The target is a proteinase inhibitor from Acorus calamus: MVDCGGKLEWPELVGVKVDVATLIIERENPHVKAAWIPCGRFRFPECCCNRVYLEFSADSTVCKIPRVG

The starting design is a 92-residue minibinder: SAEKEIEKIVDRFERGINKAKSLNERMKVYTKVFDEIMSVVEKNGVSAKEIERILDKYVRRLERRGSKIAAELLEKLKNGIVFQVEAAEAAS

A model of the two together, with the target as the first chain:
Amino acid sequence: MVDCGGKLEWPELVGVKVDVATLIIERENPHVKAAWIPCGRFRFPECCCNRVYLEFSADSTVCKIPRVG
Amino acid sequence: SAEKEIEKIVDRFERGINKAKSLNERMKVYTKVFDEIMSVVEKNGVSAKEIERILDKYVRRLERRGSKIAAELLEKLKNGIVFQVEAAEAAS
């Protein structure tokens, strides 16, 4: 895995609506591709500098720290 | 076929997203469809490459039809499905 440049995690976005969080992430790291996954579905650890997972709760807010990977 | 099942699911997705009047309503539709497509992929052994091809086709179709919100959400959903299936393939 290569080292990823730029901002790699967004702890400040937990509790933010998933659509707003995505806009902020895309502005701050224009190289990532966002995936939206309901909370509680399994995902594997980080692999890739061009991916970010946004996990969202039933109220449509981000439930875990978004990270590149 | 798995692709025909997915087509029906995506048609319901488009209608549901276009009808929804709030983010919460859209994300309820999204969650249901995410689970439905994952179920089809698991039941039929659909590869990450194949589900990506299929969902890319439908994202582009929704874009051409002017269903912009639905196309944007299907793109996010496609990424989630593909990432999960790729991870499962690597673990096997």

The site is a face of the target's strands, including Ala35, Trp36, Ile37, Pro38, Tyr53 and Phe56, bordered by loops and charged side chains. The binder lays two helices across it. Helix 2 runs from the target's Lys17 and Ser60 to its Arg41, while helix 4 runs from the target's Glu26 and Trp36 to its Arg51 and Phe44.

Every structure and every change in binding here is computed, and none has been confirmed by measurement. Each design makes two swaps in the binder and is compared with the baseline, the best design up to that point.

The first design, N79L with F83W, is predicted to bind the target more tightly. Leu79 gives up asparagine's hydrogen bond to the backbone of the target's Ala34 but stays against its Ala35. Trp83 keeps phenylalanine's contacts with the target's Ala35, Arg51 and Tyr53, reaches its Lys33, and adds a backbone hydrogen bond to its Tyr53. The larger ring plausibly covers these strands better, though the swaps arrive together. Both enter the baseline.

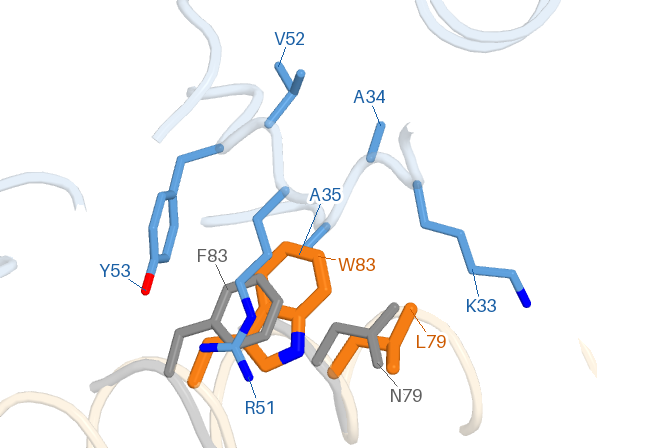
F83W and N79L, with old side chains in gray, new ones in orange, and target residues including Lys33, Ala35, Arg51 and Tyr53 in blue. These views use one predicted model apiece and draw its polar contacts as dashes; a bond that most other predictions lack is treated as absent in the text.

The variant with M27I and W83F is computed to have lower affinity. Ile27 meets the same target residues as methionine did: Trp36, Phe56 and Ser60. Phe83, however, loses the target's Lys33 and the hydrogen bond to its Tyr53, and the binder's Lys76 loses a salt bridge to the target's Glu26. The smaller ring is the likelier culprit.

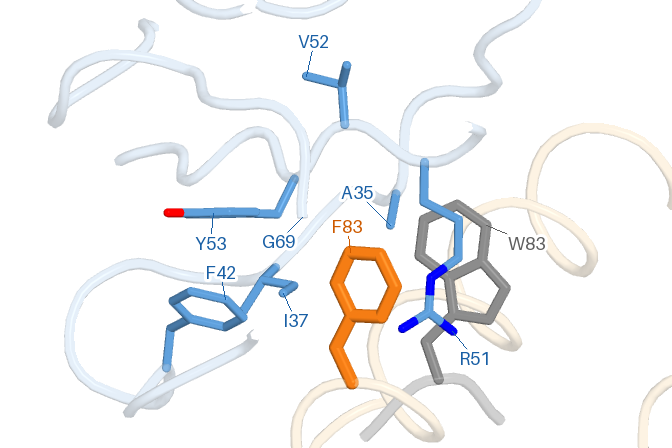
W83F beside the target's Ala35, Arg51 and Tyr53.

The modeled complex suggests that Y30F with D56Q leaves binding about the same. Phe30 cannot make tyrosine's hydrogen bond to the backbone of the target's Trp36, but its ring still lies against that residue and the target's Phe56. Binder position 56 has no lasting contact either way. The ring seems to matter more than the hydroxyl. The baseline stands.

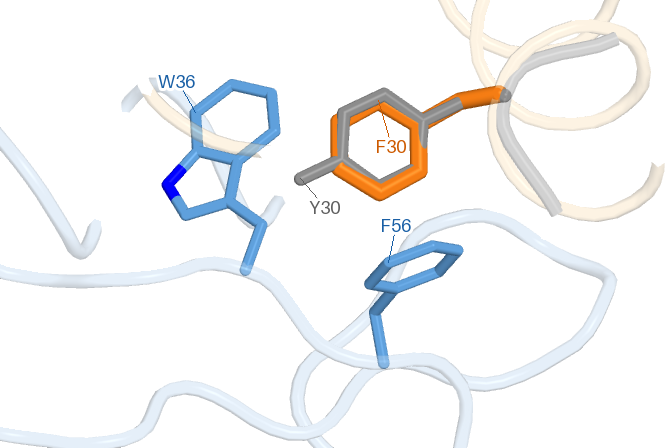
Y30F beside the target's Trp36 and Phe56.

If Y30H and D35A are built into the binder, the target is expected to find it a looser partner. His30 still touches the target's Trp36 and Phe56, with a smaller, more polar ring and no hydrogen bond to the Trp36 backbone. Ala35 drops the binder's salt bridge to the target's Arg41. Either change could account for the decline.

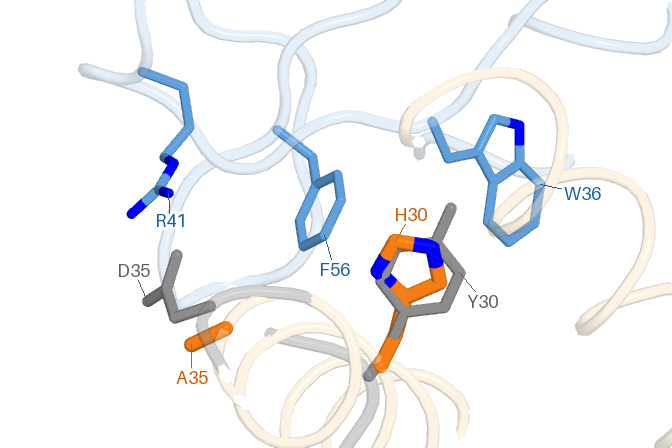
Y30H and D35A with the target's Trp36, Arg41 and Phe56.

As far as predicted binding goes, Y30Q with L79E is strongly detrimental. Gln30 leaves the target's Trp36 and only grazes its Phe56. Glu79 trades contact with the target's Ala35 for a salt bridge to its Lys33, and the binder's Asn24 loses hydrogen bonds to the target's Lys17 and Ser60. One new charge pair apparently cannot make up for these losses.

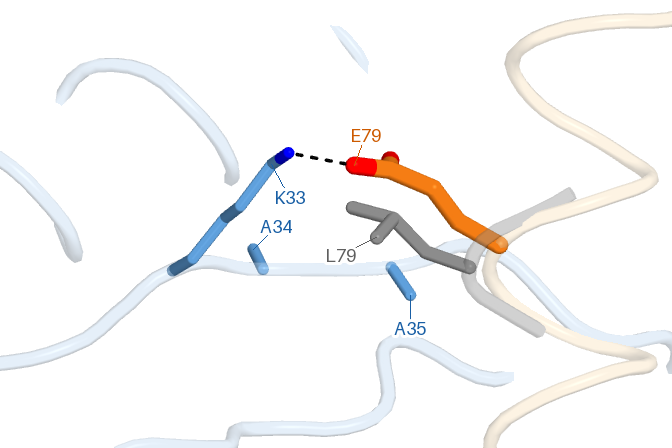
L79E beside the target's Lys33, Ala34 and Ala35.

L23D with F34K probably leaves the binder holding the target far less tightly. In the baseline, Leu23 rests against the target's Lys17, Asp19 and Ser60, and Phe34 against its Ile37 and Pro38. The variant cannot be placed reliably, so its contacts are unknown. Charge repulsion is one possibility, since Asp23 would sit near the target's Asp19, and Lys34 near its Arg41.

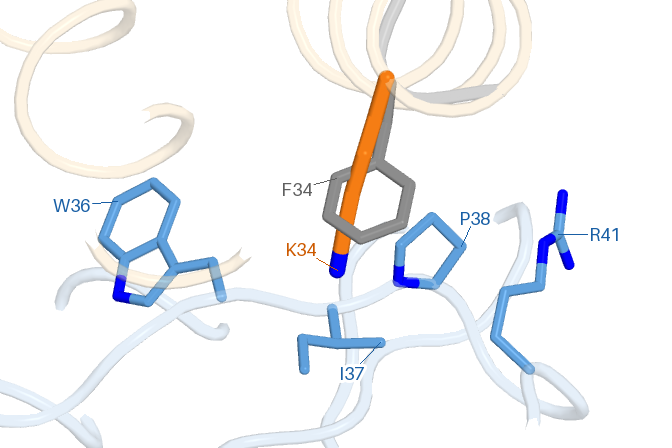
F34K, laid onto the baseline's pose, with the target's Ile37, Pro38 and Arg41.

The design carrying T31I and W83F is predicted to lose affinity. Ile31 keeps threonine's contact with the target's Pro38 and extends to its Phe56 and Ala58. Phe83 again gives up the target's Lys33 and the hydrogen bond to its Tyr53. With two different partner swaps, removing the tryptophan has gone the same way, which suggests it is worth keeping.

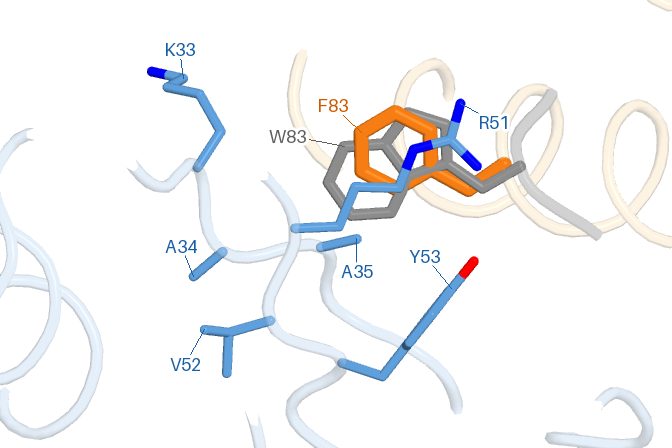
W83F with the target's Lys33, Ala35, Arg51 and Tyr53.

In the model, T31I with A88M makes little difference to binding relative to the baseline. Ile31 gains the same neighbors as before, and Met88 touches the target's Phe44, just as alanine did. The extra nonpolar bulk brings no evident benefit, so neither swap is kept. T31I looks harmless, which points further to W83F as the previous design's problem.

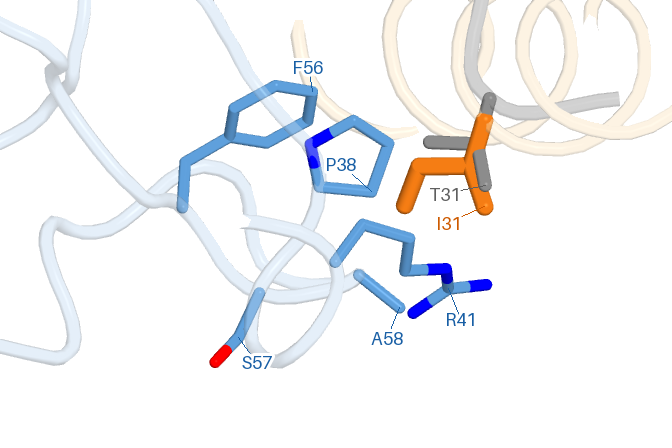
T31I beside the target's Pro38, Phe56 and Ala58.

Given Q84N and E86P, the binder is expected to be a much looser partner. The shorter Asn84 leaves the target's Ile37 and hydrogen-bonds to the backbone of its Phe42. Pro86 loses glutamate's salt bridge to the target's Arg51 and only brushes its Phe44. Proline also lacks the backbone NH that a helix relies on, so it may distort helix 4.

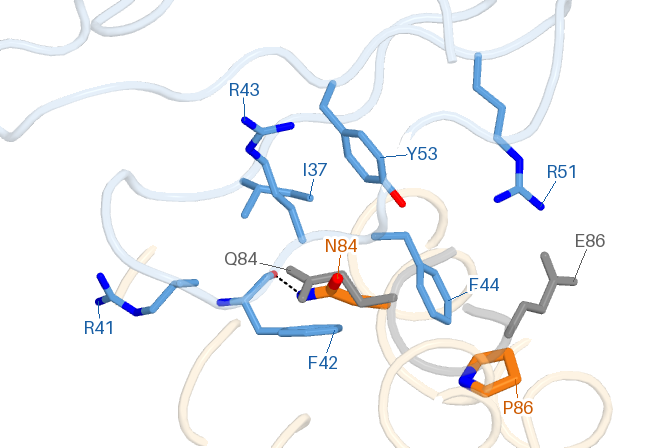
Q84N and E86P among the target's Ile37, Phe42, Phe44 and Arg51.

For computed binding, F34H with L62M is roughly neutral. His34 keeps phenylalanine's contact with the target's Pro38 and exchanges its Ile37 for its Arg41. Binder position 62, on helix 3, stays out of the interface. A more polar ring seems acceptable next to this arginine, and the baseline is unchanged.

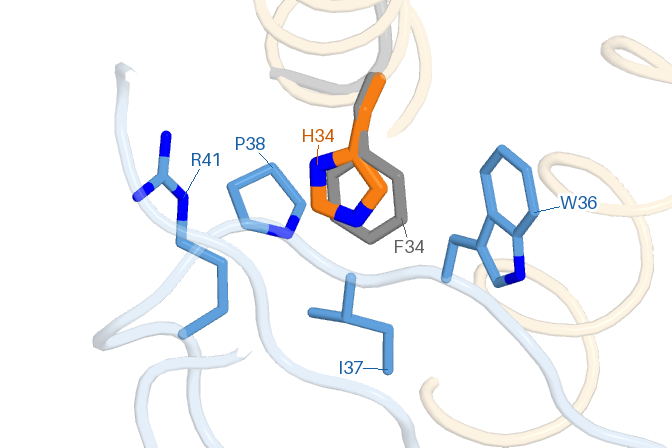
F34H with the target's Ile37, Pro38 and Arg41.

L23R with Q84N likely weakens the predicted hold on the target. Arg23 keeps leucine's neighbors and forms a salt bridge with the target's Asp19, but brings a positive charge close to its Lys17, which loses its hydrogen bond with the binder's Asn24. Asn84 again lets go of the target's Ile37 and makes only glancing contacts. Both swaps could contribute.

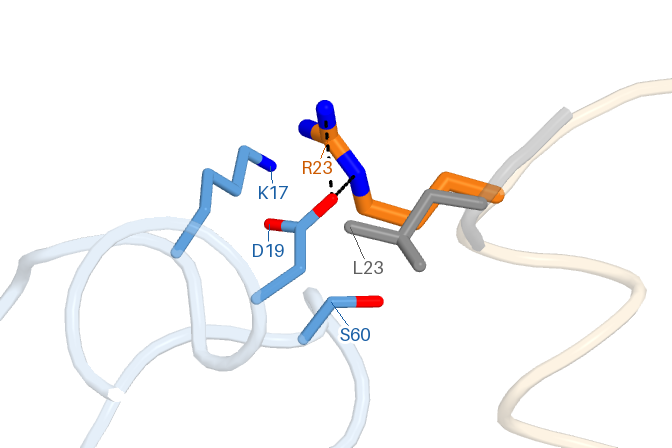
L23R beside the target's Lys17, Asp19 and Ser60.

The Y30V and T31W variant is computed to have much lower affinity. Val30 still touches the target's Phe56 but loses both the packing and the hydrogen bond with its Trp36. Trp31 spreads from the target's Pro38 onto its Phe56, Ser57 and Ala58. Added bulk at 31 apparently cannot replace the ring at 30, and may itself be a poor fit.

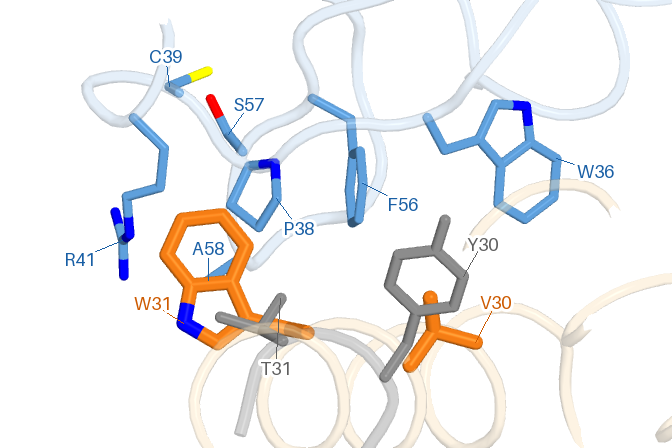
T31W and Y30V with the target's Trp36, Pro38, Phe56, Ser57 and Ala58.

The modeled complex suggests that T31Y with F34V loosens binding greatly. Tyr31 covers the same patch as tryptophan and adds hydrogen bonds to the backbone of the target's Cys39, Phe56 and Ala58. Val34 keeps the target's Pro38 but trades its Ile37 for its Phe42. These contacts alone don't explain the drop; crowding at 31 or the missing ring at 34 might.

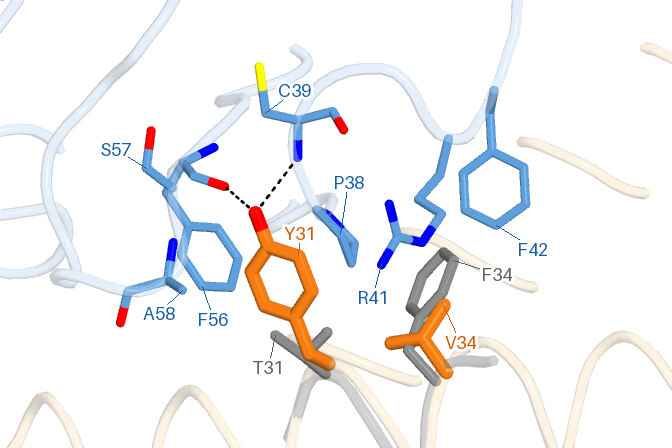
T31Y and F34V with the target's Pro38, Cys39, Phe42, Phe56 and Ala58.

With Y30R and A87S in place, the target is predicted to find the binder a far weaker partner. Arg30 lies along the target's Trp36 and Phe56 and bridges to its Asp19, but loses the backbone hydrogen bond. Ser87 stays against the target's Phe44, as alanine did. Elsewhere, the binder's Asn24 loses both hydrogen bonds and its Met27 leaves the target's Trp36. A charged group may be unwelcome on this aromatic patch.

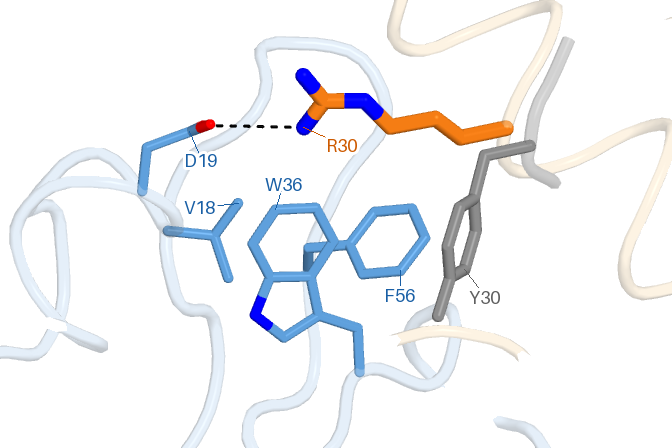
Y30R beside the target's Asp19, Trp36 and Phe56.

In terms of modeled binding, L79V with E86A is detrimental. The shorter Val79 hardly reaches the target's Ala35, where leucine sat snugly, and Ala86 gives up the salt bridge to the target's Arg51. Each swap weakens or removes a contact, so their effects cannot be separated.

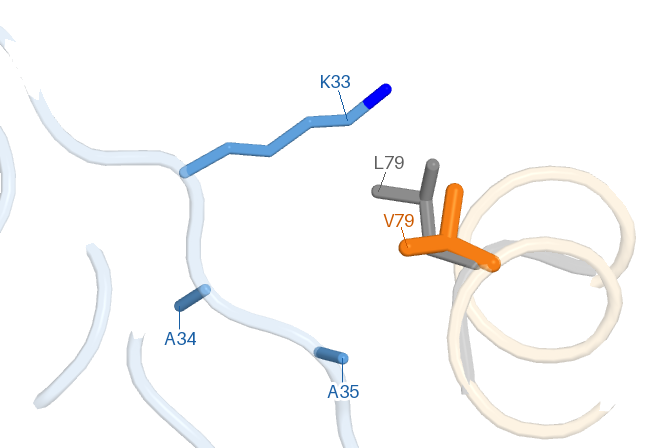
L79V beside the target's Lys33 and Ala35.

F34H with E72Y is expected to leave the binder gripping the target more tightly. His34 again sits against the target's Pro38 and Arg41. Glu72 had no lasting contact, whereas Tyr72 lays a ring against the target's Trp36. Since F34H was part of a neutral design earlier, this new aromatic contact is the likelier source of the gain. Both swaps join the baseline.

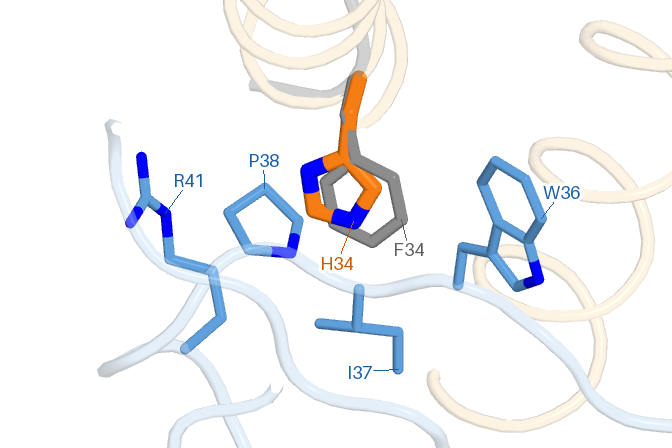
F34H beside the target's Trp36, Ile37, Pro38 and Arg41.

The variant with L23F and Y72D is predicted to keep about the same affinity. Phe23 leaves the target's Lys17, keeps its Ser60, and picks up its Val18, Asp19 and Trp36. Asp72 loses tyrosine's contact with that same Trp36. One ring may be compensating for the other, or Tyr72 may contribute less than it seemed to. The baseline stays.

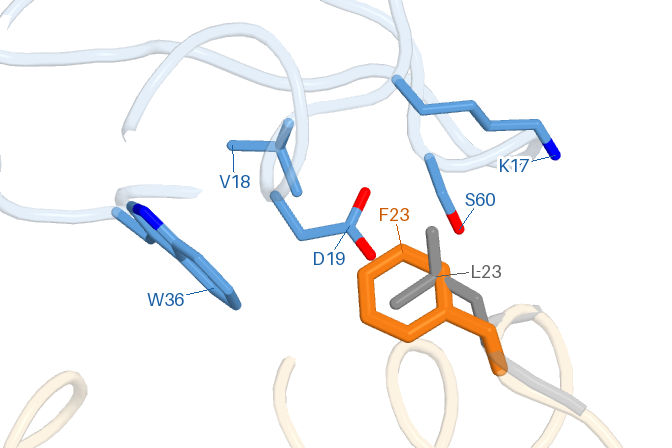
L23F with the target's Lys17, Val18, Asp19, Trp36 and Ser60.

The best design overall carries F34H, E72Y, N79L and F83W, has a confidently modeled interface, and is predicted to bind more tightly than the start: SAEKEIEKIVDRFERGINKAKSLNERMKVYTKVHDEIMSVVEKNGVSAKEIERILDKYVRRLERRGSKIAAYLLEKLKLGIVWQVEAAEAAS

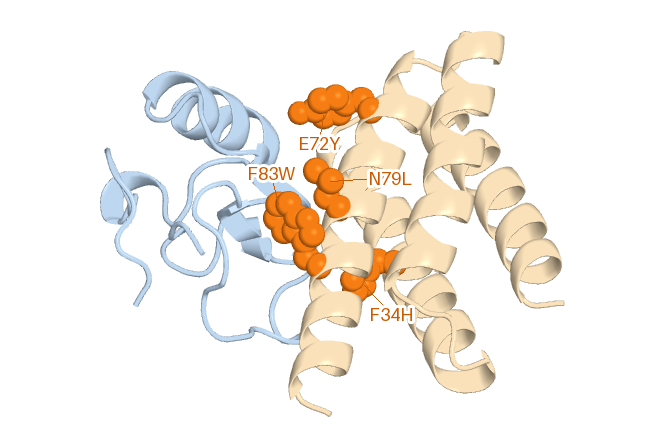
The final complex, with the target in pale blue, the binder in pale orange, and side chains that differ from the start as orange spheres.

So what does this target want? The predictions favor nonpolar cover for its Trp36 and Phe56, supplied by the binder's Met27, Leu73 and a tyrosine or phenylalanine at 30, with another ring at 72 or perhaps 23. Over the target's Ala35 and Tyr53, they favor leucine at binder position 79 and tryptophan at 83. Beside its Pro38, they accept threonine or isoleucine at 31 and phenylalanine or histidine at 34.

Around that core, the favored designs keep the binder's Asn24 hydrogen-bonded to the target's Lys17 and Ser60, its Gln84 against the target's Ile37, and its Ala87 and Ala91 against the target's Phe44. They also keep salt bridges from the binder's Asp35, Lys76 and Glu86 to the target's Arg41, Glu26 and Arg51, respectively.

With the caution that every swap came in a pair, the predictions argue against charges at binder positions 23, 30, 34 and 79, large rings at 31, shorter side chains at 79, 83 and 84, and proline in helix 4. They favor preserving the aromatic packing over trading it for a new salt bridge or hydrogen bond.